Substitutions in a nanobody modelled against a SnoaL-like domain

The target was a SnoaL-like domain-containing protein from Alphaproteobacteria, of which the sequence used may be a single domain. The binder was a 119-residue nanobody (VHH).

Target sequence: MADIRDITAAYVAAFDARDLDKVSRFFAEDFELTDPKVSALSPKRDVIAYIKELFDANDNLSFVAHRILADSNASVIHFTLTLGETVLDGVDLITWDGEQMTSMHAYLVPRS

Starting binder sequence: QVKLQESGGGLVQPGESLTLSCAVSVRVIFLMTLGWYRQAPGKQREMVASINSDGTIKYLDSVKGRFTVSRDNTKNTVKLQMNSLKPEDTAIYYCNAVFFLIYQEREYWGQGTQVTVSS

Computed backbone of the complex, before any changes:
């Protein structure tokens, strides 16, 4: 049985690498994404398209996890996300079904 | 890269209609505010119509009641139906998109399509 902490770290690595194919494999078909821009964006196909545009719009992207916490079928990433000249600090609250995400709620704020 | 391609411009007589269409190359068009701008020779570019991601629409006062903007998020298009055209509507018409990302806005323009209304 895979450790949710390790799977979450693999997701972080894929996102930081801008590897859309690997990132997409973490999502359940009915995956829902909520962040400051979208609310319960679903299904997986629409989330992937959204992430693709995020990657394409930003030449300089990095996603650095400072801490990953896990409990039962959930994980939390405390992170810094750099999108070009915009630097965001935040938290992702993730719910898993096995090795696939069923939901993510991303809380982000600009670094002043 | 987000690309916008206008079509549907041309030469018409006063009182006639044209439909402008703009193809948007991204599949998540629902995140965008889409619009039409125009620029006549010697004039500043001006907003003609806009349609937000939530469906909110705005028009330039001089075209209200004659022009209708619409979007089709499944076909990645925005359209401008131009009825009762007047010579003063002659201009290059540009498709515009504002792509809203997390704490980021990106603005994109098409190359423009000429609309000429004979006087």
């Amino acid at each position: 049985m895979a450790d949710i902490r390790d799977i979450t770290a693999a997701y972080v690595a894929a996102f930081d690498a801008r590897d859309l194919d690997k990132v997409s494999r973490f999502f359940a078909e009915d995956f829902e994404l909520t962040d400051p821009k979208v609310s319960a964006l679903s299904p997986k196909r629409d989330v992937i398209a959204y992430i693709k545009e995020l990657f394409d719009a930003n030449d300089n992207l990095s996603f650095v996890a400072h801490r990953i916490l896990a409990d039962s079928n959930a994980s939390v990433i405390h992170f810094t996300l750099t999108l070009g000249e915009t630097v965001l600090d935040g938290v992702d609250l993730i719910t898993w079904d096995g090795e696939q995400m069923t939901s993510m709620h991303a809380y982000l704020v600009p670094r002043s | 890269q987000v690309k916008l391609q206008e079509s549907g411009g041309g030469l018409v007589q006063p009182g006639e209609s044209l439909t402008l269409s703009c193809a948007v190359s991204v599949r998540v068009i629902f995140l965008m505010t889409l619009g039409w701008y125009r620029q006549a020779p010697g004039k500043q570019r001006e907003m003609v119509a806009s349609i937000n991601s939530d469906g909110t629409i705005k028009y330039l006062d001089s075209v209200k009641g004659r022009f209708t903007v619409s979007r089709d998020n499944t076909k990645n298009t925005v359209k401008l139906q131009m009825n009762s055209l007047k010579p003063e509507d002659t201009a290059i018409y540009y498709c515009n998109a504002v792509f809203f990302l997390i704490y980021q806005e990106r603005e994109y323009w098409g190359q423009g399509t000429q609309v000429t209304v004979s006087s």

The site on the target comprised a helical face (including A49, Y50, E53, L54 and A57), loop residues (D35 to V38, and N58) and a largely nonpolar set of strand residues (including L83, L88 and L108 to P110). The binder met it with CDR1 and CDR3. Residues are numbered sequentially along each chain, not by an antibody scheme.

All structures were computer models, and effects on binding were predicted from those models rather than measured. Each mutant was made from, and compared with, the best design up to that point, termed the reference. Substitutions were always in the binder.

1. The mutant carried L31→I in CDR1. Predicted affinity for the target was maintained. Leucine had rested against target Y50. Isoleucine kept that contact and added target K37, both by packing and through a backbone hydrogen bond. The additions brought no clear advantage, and the starting design remained the reference.

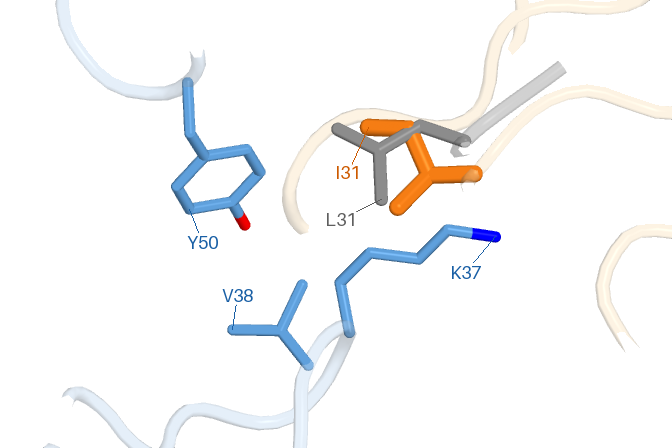
Binder L31→I beside target K37, V38 and Y50, with the old side chain gray, the new one orange and target residues blue. Only one of the repeated predictions is pictured each time, with dashes for its possible hydrogen bonds; a bond that most other predictions lack is treated as absent in the text.

2. Computed affinity after V28→Q, L31→F and R106→N stood below that of the reference. V28 had nestled against target A49, Y50 and E53, L31 had touched Y50, and R106 had hydrogen-bonded to target N58 and the A57 backbone. The mutant could not be placed reliably. Added polarity at 28, bulk at 31 or shorter reach at 106 could each have contributed, and none was retained.

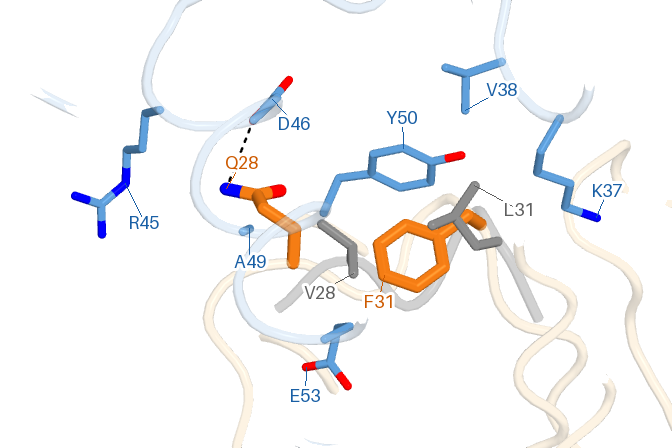
Binder V28→Q and L31→F, with target residues including K37, A49, Y50 and E53.

3. The L31→K variant was predicted to engage the target less strongly than the reference did. No dependable binding arrangement emerged to replace the contact between leucine and target Y50. A lysine here would probably lie near target K37, so repulsion between like charges was a plausible cause. Leucine was kept.

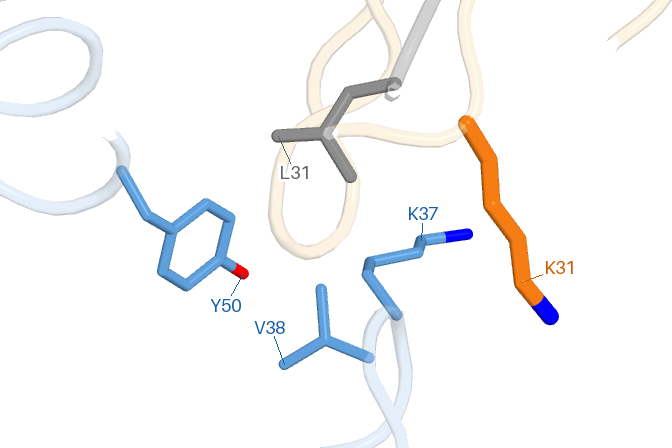
Binder L31→K, with target K37, V38 and Y50.

4. After Y103→R in CDR3, the binder showed a predicted loss in affinity relative to the reference. The tyrosine had lain across target L88, L108, V109 and P110 and hydrogen-bonded to the L108 backbone. With arginine the pose was uncertain. A flexible, charged side chain was presumably a poor substitute for a flat ring on this nonpolar patch, and the reference was unchanged.

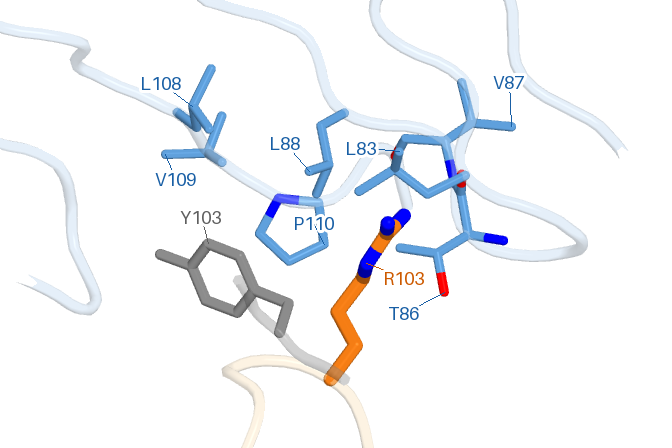
Binder Y103→R laid onto the earlier design's pose, with target residues including L88, L108, V109 and P110.

5. The substitution L31→D was introduced. Modelled affinity was maintained. Aspartate gave up the contact with target Y50 and formed a salt bridge to target K37. Binder F100 gained a backbone hydrogen bond to K37 and Q104 reached target T86, while V28 lost target A49. Gains and losses apparently balanced, so leucine stayed. That an acid was tolerated where lysine was not fitted an influence of the positive charge on K37.

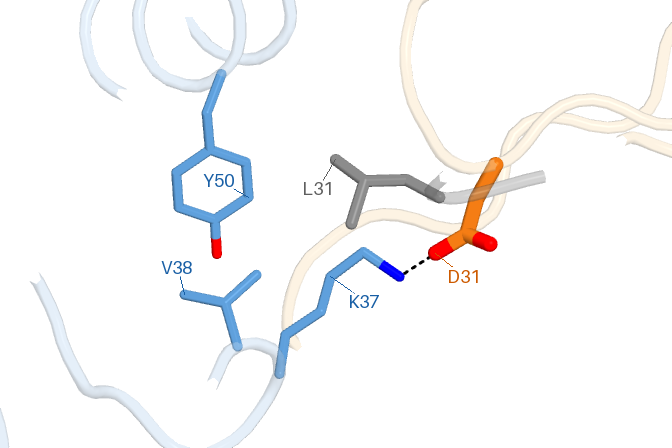
Binder L31→D, with target K37, V38 and Y50.

6. With F99→P, Y103→N and Q104→D, predicted affinity fell below that of the reference. F99 had leaned on target E53, Y103 had covered the strand patch, and Q104 had hydrogen-bonded to target N58 and the L83 backbone. The complex was not modelled with confidence. The set removed aromatic rings, constrained the loop backbone and took away a side-chain hydrogen-bond donor, but these effects could not be separated. It was discarded.

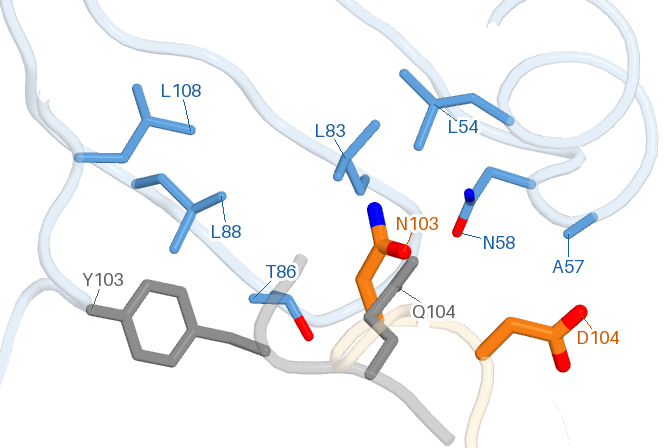
Binder Y103→N and Q104→D laid onto the earlier design's pose, with target residues including N58, L83, L88 and L108.

7. The I102→L variant was predicted to bind more strongly than the reference did. Isoleucine had contacted target D35 and L108. Leucine kept D35 and met target L54 and L88 in place of L108, while binder L101 picked up target E53. The two side chains are isomers, so shape was the likely explanation: branching farther from the backbone may have fitted better among the target's leucines. This mutant became the reference.

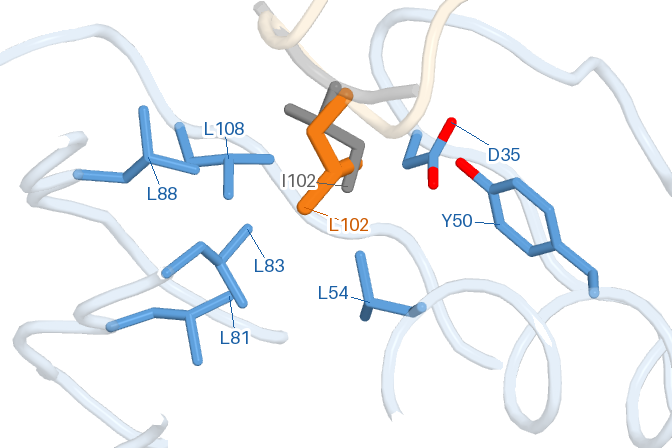
Binder I102→L, with target residues including D35, L54, L88 and L108.

8. L101→A gave a computed gain in affinity over the reference. Leucine had pressed against target E53 and L54, whereas alanine sat against target K37 and Y50. Binder F99 now reached Y50 and L54, and R27 met target R45. Contacts of binder V26 with E53, F100 with K37 and L102 with D35 were lost. The smaller side chain may have let the loops settle differently against the helix. It was carried forward alongside L102.

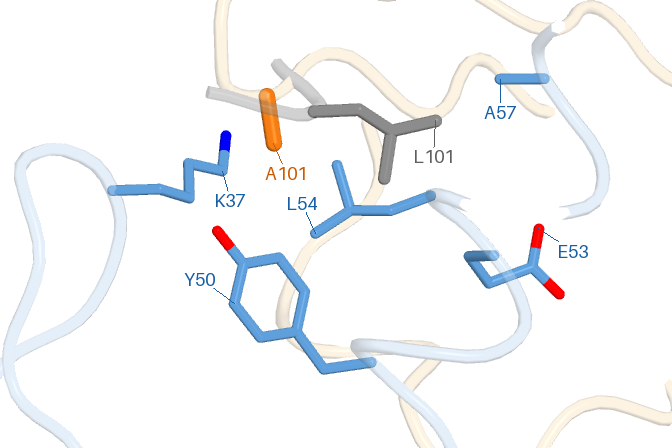
Binder L101→A, with target residues including K37, Y50, E53 and L54.

9. The mutant combined I29→V, F30→P and F99→L. Predicted affinity improved. Position 29 made no persistent target contact before or after. F30 had touched target L41, but proline made no lasting contact, and L99 kept E53 while giving up target Y50 and L54. Binder L102 regained target D35 but lost P36, Y103 gained contacts with target L108 and V109, and Q104 lost its packing against target L83 and a hydrogen bond to T86. The contacts did not readily explain the gain, and no single substitution could be credited. All three entered the reference.

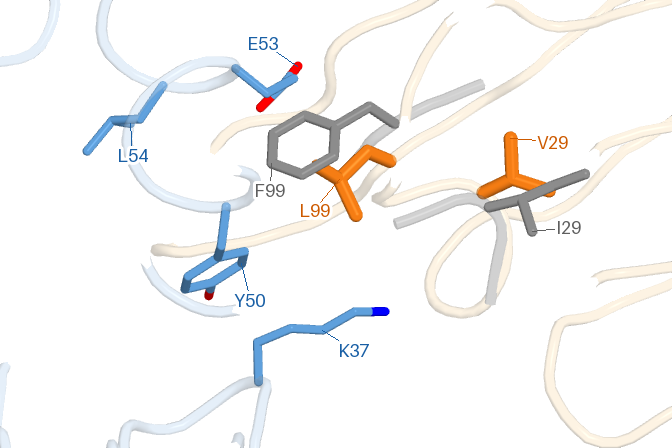
Binder F99→L and I29→V, with target K37, Y50, E53 and L54.

10. Modelled affinity after L31→T, L99→I and F100→Y stood far below that of the reference. T31 still touched target V38 and Y50, and I99 still touched E53. However, the backbone hydrogen bonds from positions 31 and 100 to target K37 disappeared, with Y100 merely resting against it. Binder A101 also lost K37, V28 lost E53, and Y103 exchanged packing against target L108 for a hydrogen bond to its backbone. A loosened hold on K37 may have outweighed small gains such as Q104 touching target L83. The set was dropped.

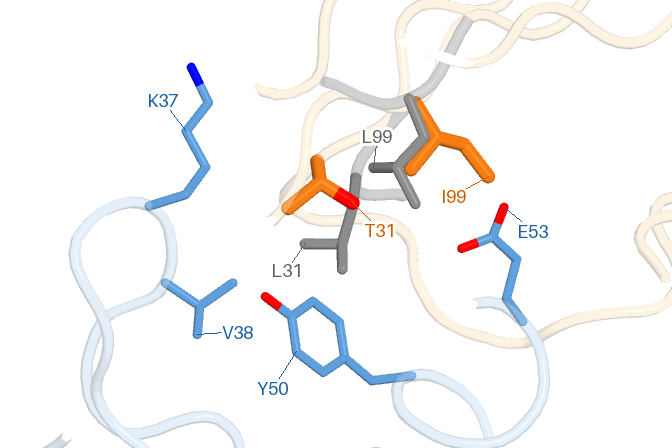
Binder L31→T and L99→I, with target K37, V38, Y50 and E53.

11. The variant with V28→Q, L102→D and Q104→Y was predicted to engage the target far less strongly than the reference did. It yielded no trustworthy pose. L102 had been lodged among target D35, L54, L83 and L108, where a carboxylate would be costly to bury and would face another acid. The nonpolar contact of V28 with the helix and the hydrogen bonds of Q104 were also at stake, so the cause remained open. None was adopted.

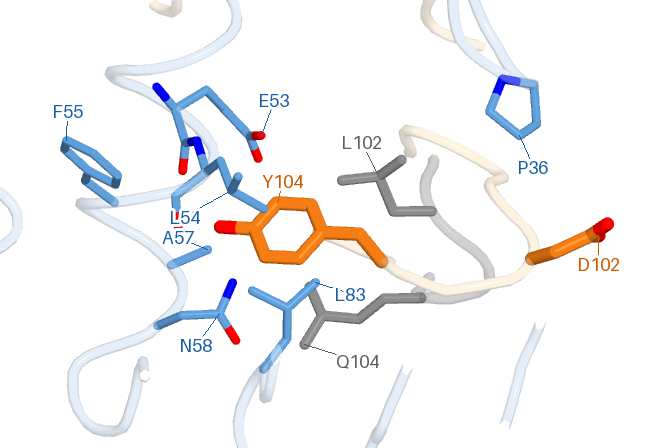
Binder L102→D and Q104→Y laid onto the earlier design's pose, with target residues including L54, N58 and L83.

12. After R27→K, V28→P and A101→V, the binder showed a large predicted loss in affinity. R27 had formed a salt bridge with target D46 and lain along R45 and A49, despite the like charge of R45. Lysine only grazed A49 and E53. P28 kept target A49 and Y50 but not E53, and V101 traded target K37 for L54. Binder L31 and F100 lost their backbone hydrogen bonds to K37 and L102 lost target L83. New contacts, including a backbone hydrogen bond from L102 to Y50, evidently did not compensate, and the reference stood.

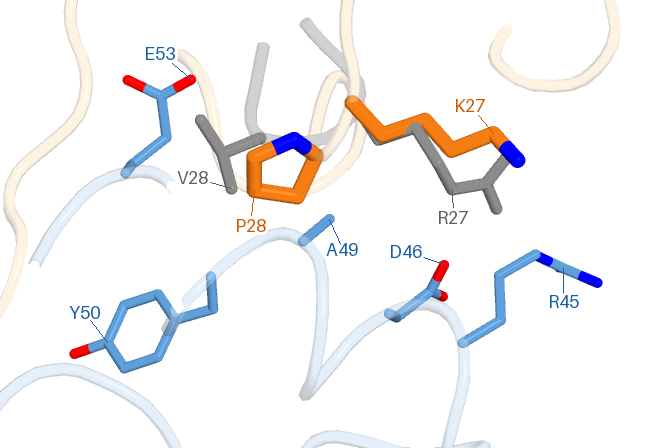
Binder V28→P and R27→K, with target R45, D46, A49, Y50 and E53.

13. The substitution Y108→L was made in CDR3. Predicted affinity worsened greatly. Binder Y108 had hydrogen-bonded to target E53, which a leucine side chain cannot do, and the mutant had no well-defined placement. The tyrosine probably helped to anchor the loop against the helix, and it was kept.

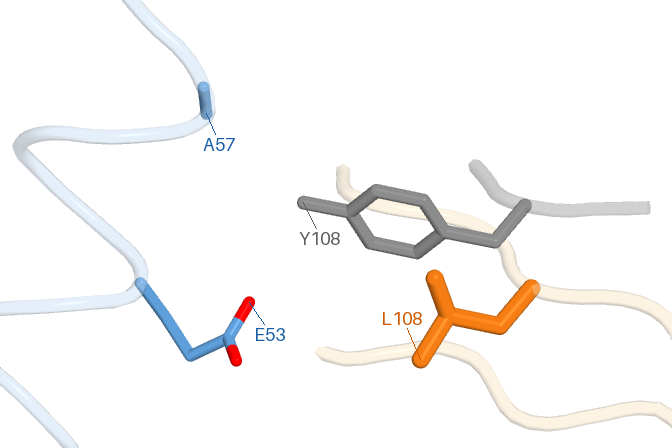
Binder Y108→L, with target E53 and A57.

14. Computed affinity after L99→Q stood far below that of the reference. Leucine had lain against target E53, and with glutamine the binding mode was unresolved. Although an amide could in principle hydrogen-bond to that glutamate, the result suggested a need for a nonpolar side chain, as phenylalanine and leucine had both provided, perhaps to support the loop. L99 was retained.

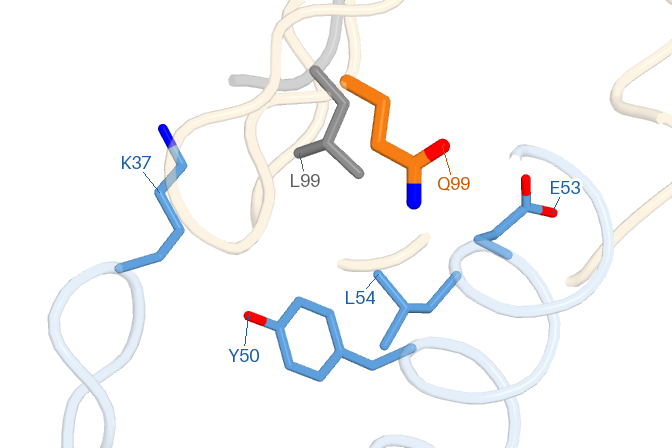
Binder L99→Q, with target K37, Y50, E53 and L54.

15. The variant with F100→L, L102→M and Y103→V was predicted to bind far less strongly than the reference did. No reliable complex was obtained. F100 had made a backbone hydrogen bond to target K37, L102 had sat among the target's leucines, and Y103 had spanned the strand patch. All the replacements were nonpolar, suggesting that hydrophobicity without the matching shape was insufficient, though their individual effects were unknown. The reference was unchanged.

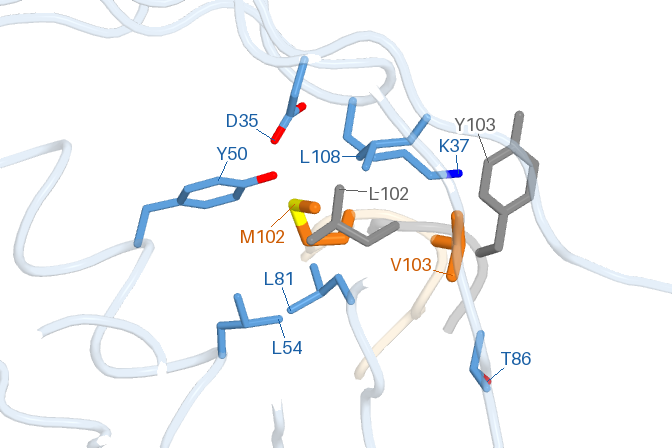
Binder L102→M and Y103→V, with target residues including D35, L54, L81 and L108.

16. Y108→W gave a modelled loss in affinity relative to the reference. The hydrogen bond to target E53 gave way to a glancing contact. Binder L102 lost target D35, while Q104 gained packing against target L83. The loss was smaller than with leucine, suggesting that an aromatic ring offered partial support but that the tyrosine hydroxyl suited E53 better. Tyrosine stayed.

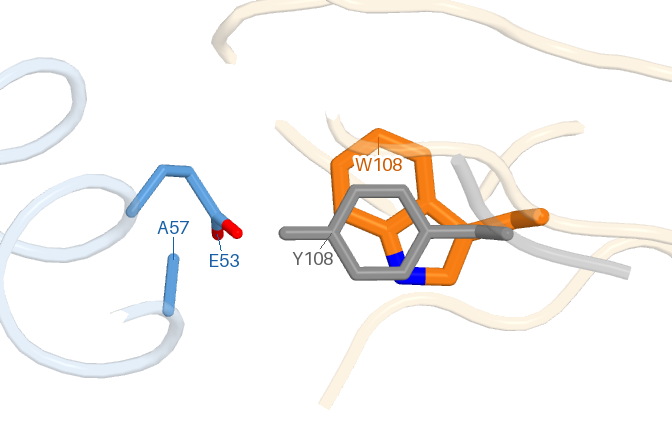
Binder Y108→W, with target E53 and A57.

17. The mutant carried F100→S. Predicted affinity worsened. Serine preserved the backbone hydrogen bond to target K37, and the changes lay elsewhere: binder L102 lost target D35 and Q104 gained packing against target L83. Direct contacts thus explained little. The phenyl ring may instead have helped to hold CDR3 in shape, and it was retained.

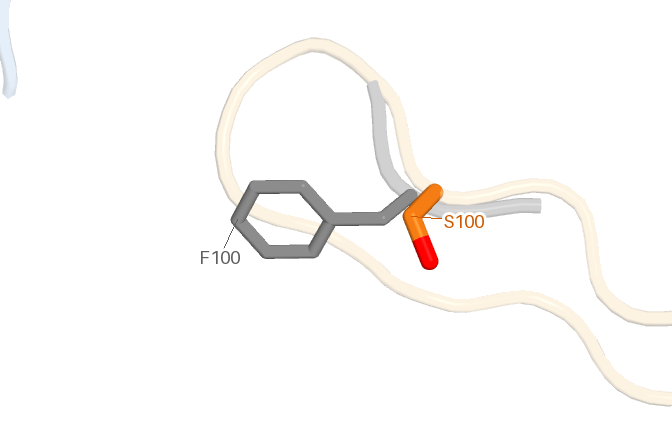
Binder F100→S, with no target residue close enough to be drawn.

The best design overall was mutant 9, which carried I29→V, F30→P, F99→L, L101→A and I102→L. Its interface was modelled with confidence, and its predicted affinity was far above that of the starting design.

Final binder sequence: QVKLQESGGGLVQPGESLTLSCAVSVRVVPLMTLGWYRQAPGKQREMVASINSDGTIKYLDSVKGRFTVSRDNTKNTVKLQMNSLKPEDTAIYYCNAVLFALYQEREYWGQGTQVTVSS

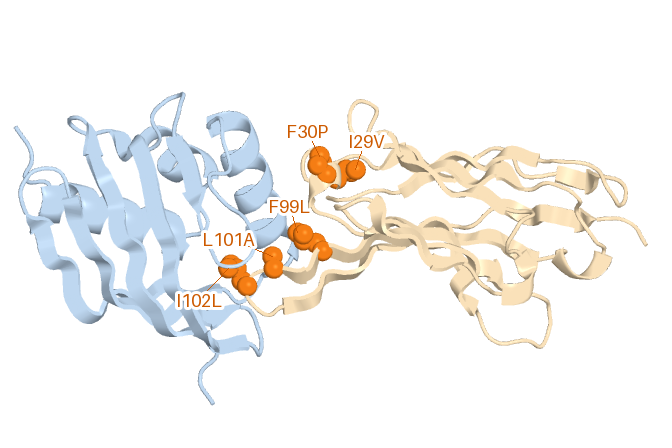
The whole final complex, with the target pale blue, the binder pale orange and side chains that differ from the start as orange spheres.

For this target, the predictions favored an interface carried mainly by CDR3. They favored leucine at binder position 102 among target L54, L83 and L108, tyrosine at 103 across the nonpolar strands, and a small alanine at 101 against target K37 and Y50. Target E53 was best served by a nonpolar residue at 99 and a hydrogen-bonding tyrosine at binder position 108, and it also formed a salt bridge with binder R106. Phenylalanine was preferred at 100, although its contact with the target was through the backbone.

The favored design also kept Q104 hydrogen-bonded to target N58 and the L83 backbone, R27 paired with target D46, and V28 against the helix, though these positions were only changed in combination. Position 31 accepted leucine, isoleucine or aspartate in the starting design. The predictions argued against positive charge at 31 or 103, glutamine at 99, serine at 100 and replacement of binder Y108 with leucine or tryptophan. Less directly, they disfavored an acid at 102 and changes that broke the binder's backbone hydrogen bonds to target K37.